Minibinder design against a bacterial HTH merR-type domain-containing protein

Target sequence: MPETGQNNHDRLEPIPNKRYFTIGEVARLCDLKTHVLRYWEQEFDQIAPVKRSNRRYYQRQDVLVIRQIRSLLHEQGYTISGARQWLSGEQAGDDSARYKQLVRQTITELEDILANLKSF

Starting binder: SEERERLLIRKAEVGLQLESMIRTLKNLDRRMEEAEKAGDKKEQRRVLAMMKIKHAIFKKKKKILAKAVEELKAALQ

The predicted pose of the binder on its target:
């Protein structure tokens, strides 16, 4: 049997701490073929590479978005349409308002933990 | 003692992680507000996606760091 007690099989390389990534680097970091990545760029406007010196570069946030799309499509069984809906949500006001609230609640909780840390 | 020094270094590391996470989330909140004011729907979708991703990651990290803070509190008192 495989070793139990480990988070197995879906781990990807740590994303290096640098500003820009080439399409080959992103493909490797996301365990995808480059032609798949180019196709997803057309389907998901949350992937926003910049063009510099006739080359396409990706930022760290793009790598994170692509990894989420990979998880939705390949691990969670979403269709392209479903994954697009997940990333965009419902009407922007409803989903935006919910996640703004969740983010602000998390900020408050983290600030409370930090205050506790600083109290001793 | 050497153990106390190690615990204080860990405390500083935990603090830096919490501060970094707070800064990240505050930047996302600001970006969403700016995108909404500008009517920039494409940016709104990008920020919303990142909010969802970071919320999930940071919820797990928050739990781990909260436990680390309690352990440090007990060990350093």
């Amino acid at each position: 049997m495989p070793e139990t007690g480990q988070n197995n099989h879906d781990r990807l390389e740590p994303i290096p701490n640098k500003r820009y990534f080439t399409i080959g680097e992103v493909a490797r970091l996301c365990d995808l073929k480059t032609h798949v990545l180019r196709y997803w760029e057309q389907e998901f406007d949350q992937i926003a590479p910049v063009k510099r010196s006739n080359r396409r570069y990706y930022q760290r946030q793009d790598v994170l978005v692509i990894r989420q799309i990979r998880s939705l499509l390949h691990e969670q069984g979403y269709t392209i349409s479903g994954a697009r809906q997940w990333l965009s949500g419902e009407q922007a006001g409803d989903d935006s308002a919910r996640y703004k609230q969740l983010v602000r609640q998390t900020i408050t909780e983290l600030e409370d933990i930090l205050a506790n840390l600083k109290s001793f | 003692s050497e153990e106390r020094e190690r615990l204080l270094i860990r405390k500083a590391e935990v603090g830096l992680q919490l501060e970094s996470m707070i800064r990240t989330l505050k930047n996302l909140d600001r970006r969403m507000e700016e995108a909404e004011k500008a009517g920039d729907k494409k940016e709104q979708r990008r920020v919303l996606a990142m909010m969802k991703i970071k919320h999930a990651i940071f919820k797990k990290k928050k739990k781990i760091l909260a436990k680390a803070v309690e352990e440090l509190k007990a060990a350093l008192q």

None of these binders has been made or tested; all structures and binding effects are computed predictions.

The first candidate carries Lys26→Arg, where the binder's lysine packs against target Ile107 and forms a salt bridge with Glu111. Predicted binding is unchanged. Arginine keeps the charge and the bridge but loses the packing, and the starting binder remains the working design.

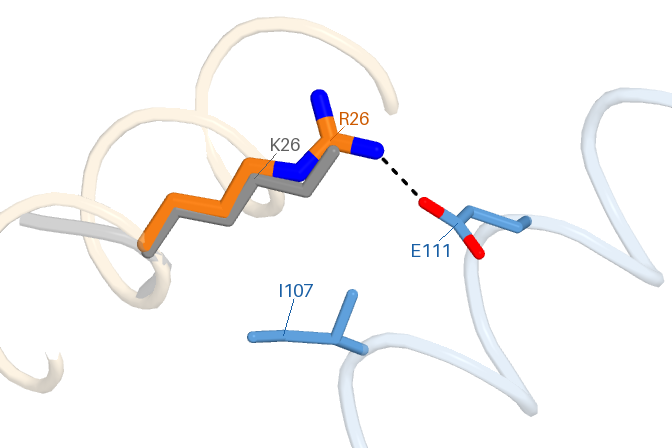
Lys26→Arg beside Ile107 and Glu111, with the old side chain gray, the new one orange and target residues blue. The close-ups each come from a single predicted structure, whose polar contacts are dashed; the text goes by what most predictions agree on, which may be fewer bonds.

Next come Met32→Glu, Met51→Phe and Lys73→Met. Met32 touches target Lys100, Met51 lies against Tyr99, Lys100 and Val103, and Lys73 meets Asn116 and Phe120. The candidate is predicted to bind about as well and is set aside. Phe51 keeps the same partners, while Glu32's new salt bridge to Lys100 may be offset by losses that include two hydrogen bonds to Asn116.

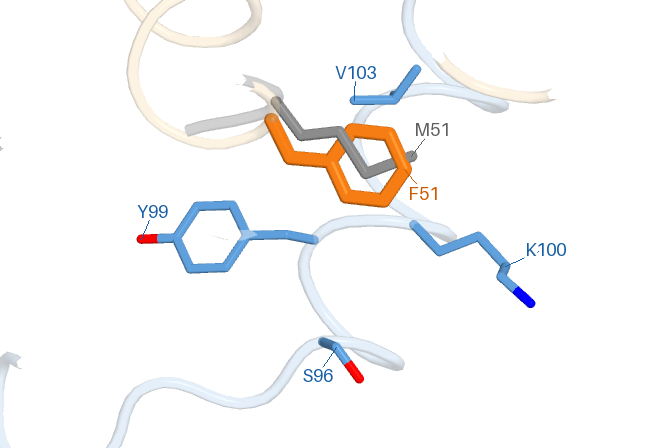
Met51→Phe near target Ser96, Tyr99, Lys100 and Val103, with the old binder superimposed on the new pose.

Val69→Leu enlarges a side chain nestled among target Ile113, Asn116, Leu117 and Phe120. Predicted binding stays level, so valine remains. Leucine keeps three of those partners but loses Ile113, suggesting that extra bulk adds little here.

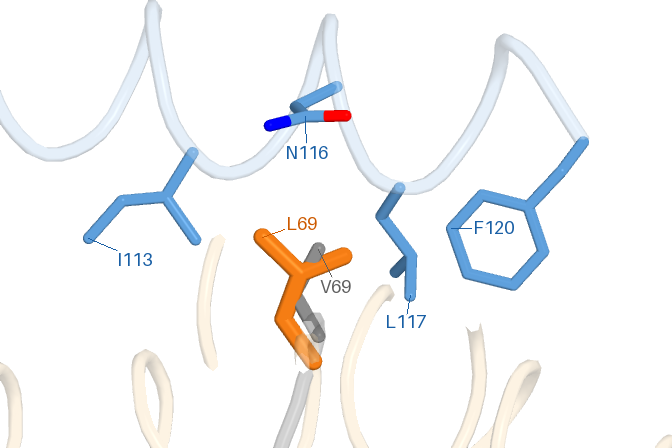
Val69→Leu among target Ile113, Asn116, Leu117 and Phe120.

Ala49→Leu replaces a methyl group that touches target Leu87. This candidate is a better predicted binder and becomes the working design. Leucine also reaches target Gln46, while binder Ile53 gains Trp86 and binder Lys52 pairs with Asp95. The larger nonpolar side chain probably fills space that alanine leaves open.

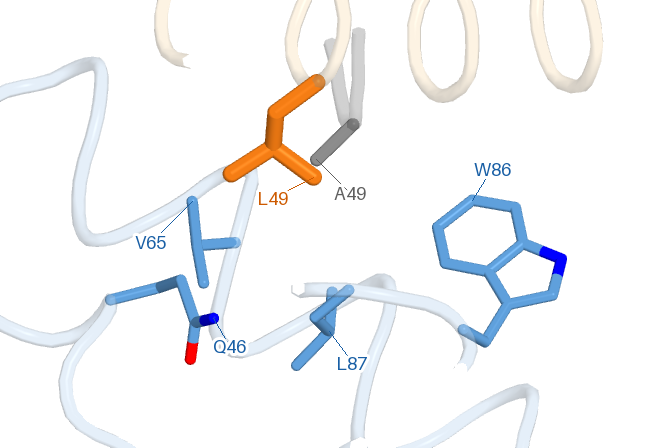
Ala49→Leu with target Gln46, Val65, Trp86 and Leu87.

His55→Tyr alters a ring resting on target Tyr99 and Leu102. Predicted binding is unchanged, and the mutation is not kept. Tyrosine touches the same pair, apparently doing the same job.

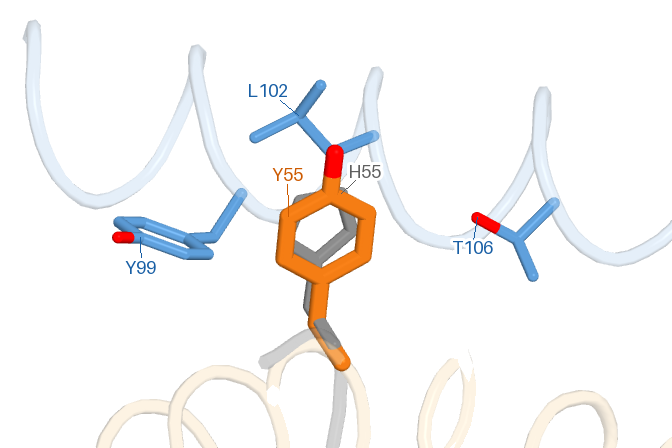
His55→Tyr near target Tyr99, Leu102 and Thr106.

In Lys54→Leu, the original lysine only grazes target Leu64. The mutation is predicted to stabilize the complex and joins the working design. Leucine's contact is just as faint, and binder Lys52 switches its salt bridge from target Asp95 to Asp94. The contacts give no clear explanation, though an uncharged side chain may sit more comfortably beside Leu64.

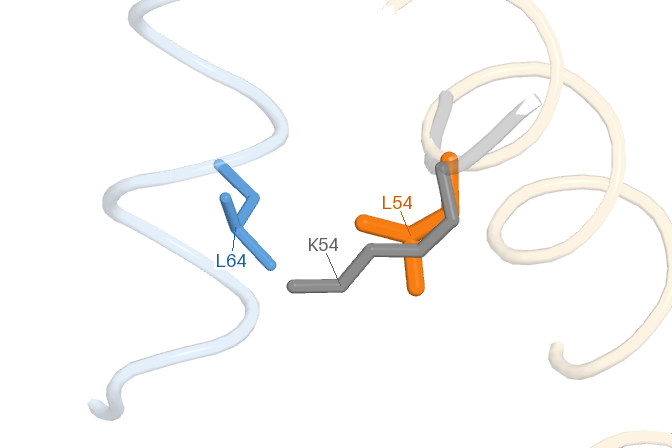
Lys54→Leu beside target Leu64.

Another candidate combines Glu36→Asp, Arg45→Ile and Val69→Leu. Glu36 packs and pairs with target Lys100, Arg45 brushes Ser88 and Glu90, and Val69 occupies its site by Ile113. Predicted binding holds steady, and none is adopted. The shorter Asp36 retains the salt bridge, Ile45 makes no lasting contact, and Leu69 again loses Ile113.

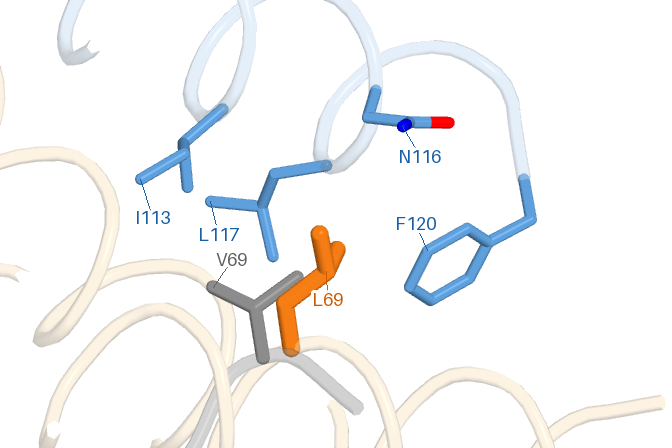
Val69→Leu with target Ile113, Asn116, Leu117 and Phe120.

Lys26→Arg returns on the current working design, where lysine still meets target Ile107 and Glu111. The candidate is neither a better nor a poorer predicted binder, so lysine stays. Arginine again preserves only the salt bridge.

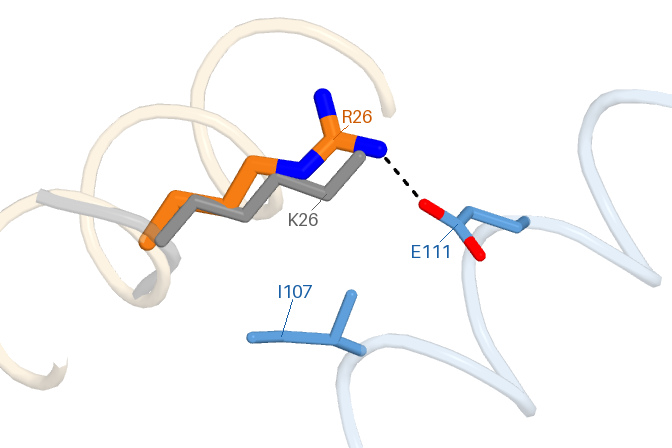
Lys26→Arg near target Ile107 and Glu111.

His55→Tyr is also repeated, with histidine now touching only target Leu102. Predicted binding does not move, and histidine stays. The tyrosine ring finds no further partner.

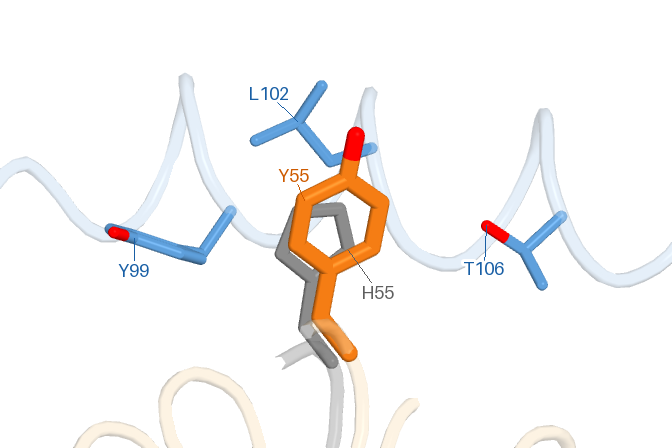
His55→Tyr alongside target Tyr99, Leu102 and Thr106.

Lys26→Arg and His55→Tyr are then combined with Ala56→Pro. Lys26 contacts target Ile107 and Glu111, His55 contacts Leu102, and Ala56 has no steady partner. Predicted binding is improved, and all three enter the working design. Each position keeps its partners, while binder Leu49 gains target Trp86 and binder Leu48 touches Asp94. Proline might adjust the shape of the binder's second helix, but it is never tried alone, so the gain belongs to the combination.

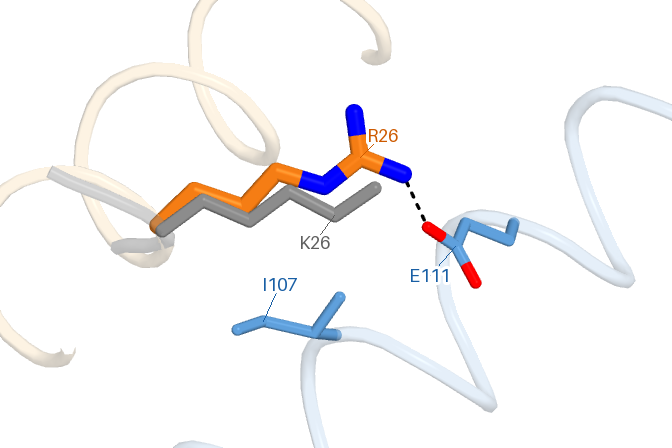
Lys26→Arg with target Ile107 and Glu111.

Arg26→Asp, Met32→Thr and Glu36→Ile follow. Arg26 meets target Ile107 and Glu111, Met32 lies on Ser96 and Lys100, and Glu36 pairs with Lys100. The complex is predicted to be about as stable, and the working design stands. Both salt bridges and most of the packing disappear, but binder Asp29 and Glu33 now pair with Lys100, which may compensate.

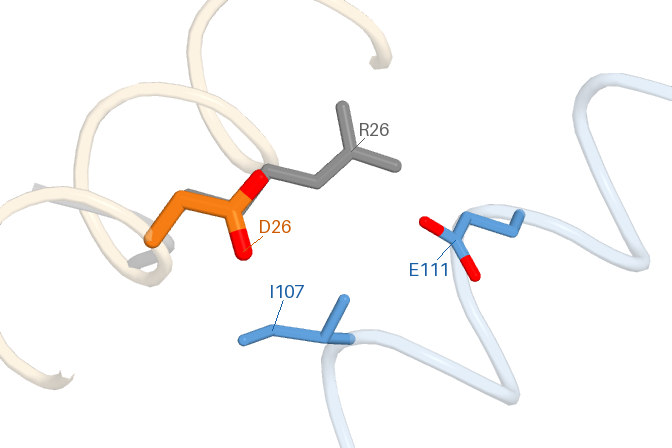
Arg26→Asp beside target Ile107 and Glu111.

Arg26→Lys reverts the residue that contacts target Ile107 and Glu111. Predicted binding is unchanged, and arginine is retained. Lysine makes both contacts too, so the earlier gain does not seem to require arginine.

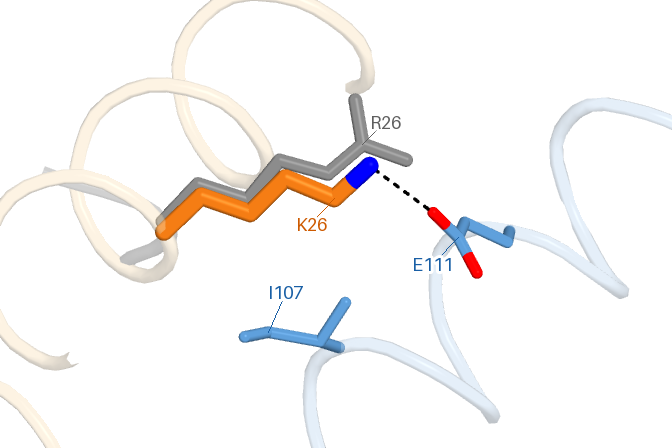
Arg26→Lys next to target Ile107 and Glu111.

The next mutations are Ile53→Lys, Leu54→Lys and Lys62→Gln. Ile53 packs against target Leu64, Val65, Gln68 and Trp86, and Leu54 now rests on Leu64. Lys62 lies along Leu110 and Ile113 and pairs with Glu109. The result is a poorer predicted binder and is discarded. Neither new lysine holds a target contact, and Gln62 trades the salt bridge for a hydrogen bond. Charges probably suit the largely nonpolar patch badly, consistent with the earlier result at position 54, but the three effects cannot be separated.

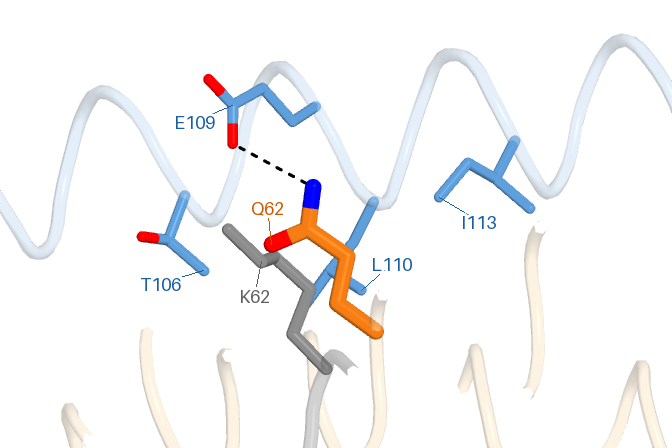
Lys62→Gln with target Thr106, Glu109, Leu110 and Ile113.

Gly15→Leu, Gln17→Lys and Tyr55→Met come together. Gly15 skims target Leu114 and Leu117, Gln17 has no stable contact, and Tyr55 touches Leu102. Predicted binding is much the same, so none is kept. Leu15 packs against Leu117 and Lys118, Lys17 grazes Glu3, and Met55 adds Tyr99, Val103 and Thr106. Loss of the salt bridge between binder Glu19 and target Lys118 may offset the added packing.

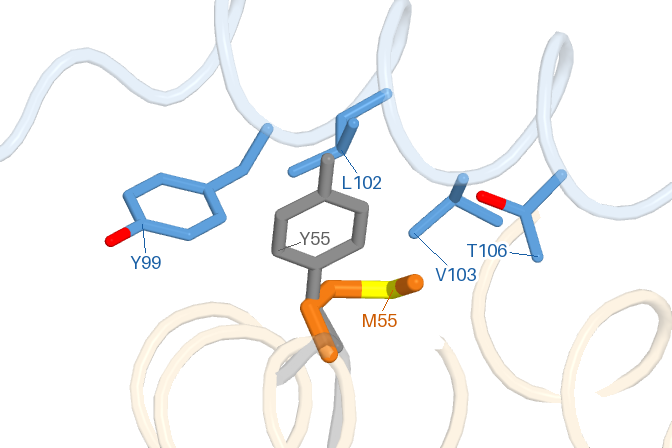
Tyr55→Met among target Tyr99, Leu102, Val103 and Thr106.

Lys11→Leu replaces a lysine that lies against target Leu117 and Phe120 and hydrogen-bonds to the Phe120 backbone. Predicted binding is unaffected, and lysine remains. Leucine keeps only Leu117, and binder Val69 loses several partners, suggesting that this end of the interface tolerates some loosening.

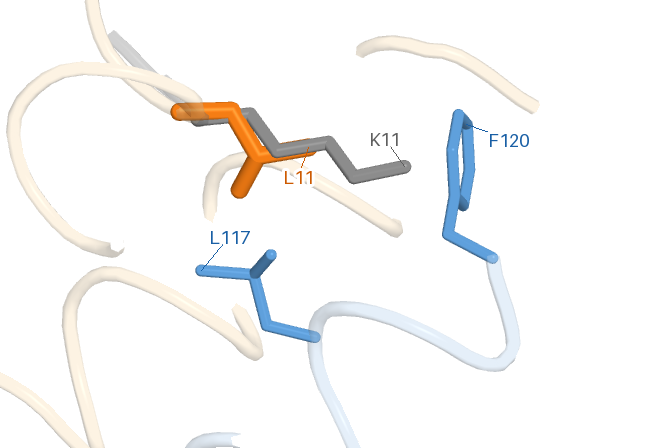
Lys11→Leu near target Leu117 and Phe120.

Leu48→Val, Lys52→Glu and Glu70→Gln form another candidate. Leu48 touches target Asp94 and Tyr99, and Glu70 hydrogen-bonds to Asn116. Lys52 packs against Trp86 and Tyr99, hydrogen-bonds to the Trp86 backbone and pairs with Asp94. Together the mutations are predicted to destabilize the complex severely, and they are dropped. Glu52 loses Trp86 and the salt bridge and sits near the like-charged Asp95. Val48 touches only Ser96, and Gln70 scarcely reaches Asn116. The charge reversal is a plausible main cause, although it is not tested alone.

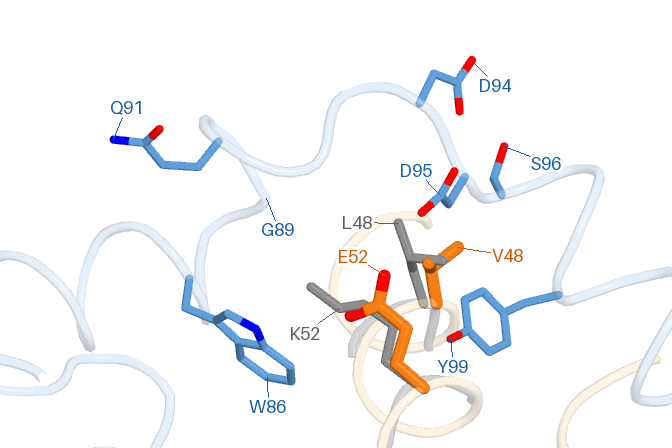
Lys52→Glu and Leu48→Val near target Trp86, Asp94, Asp95, Ser96 and Tyr99.

The best design overall carries Lys26→Arg, Ala49→Leu, Lys54→Leu, His55→Tyr and Ala56→Pro. It is a far better predicted binder than the start, with a confidently modelled interface.

Final binder: SEERERLLIRKAEVGLQLESMIRTLRNLDRRMEEAEKAGDKKEQRRVLLMMKILYPIFKKKKKILAKAVEELKAALQ

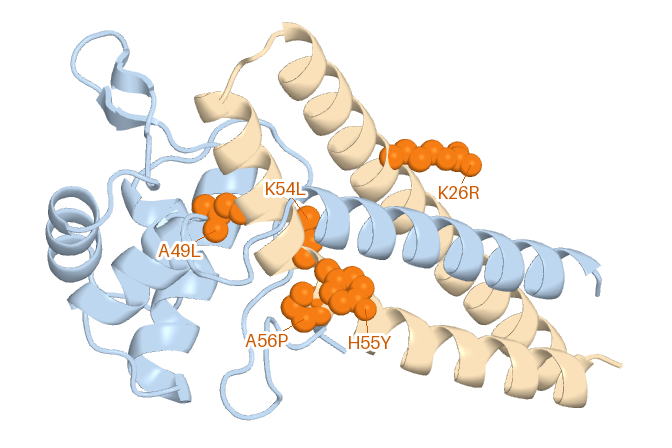
The final complex, with the target pale blue, the binder pale orange and the changed side chains as orange spheres.

The predictions favor nonpolar side chains at binder positions 49, 53 and 54, facing target Leu64, Val65, Trp86 and Leu87. Leucines at 49 and 54 have the clearest support, since each improves predicted binding alone. They also favor keeping Lys52 between Trp86 and the acidic Asp94 and Asp95, and Pro56 as part of its combination.

Along the target's last helix, binder Val14, Leu18, Met21, Ile22 and Leu25 supply nonpolar packing throughout, though they are never varied. Positions 11, 26, 32, 36, 55 and 69 accept the alternatives tried with little predicted effect. The changes to avoid, on the evidence of combined mutations, are lysines at 53 and 54 and an acidic residue at 52.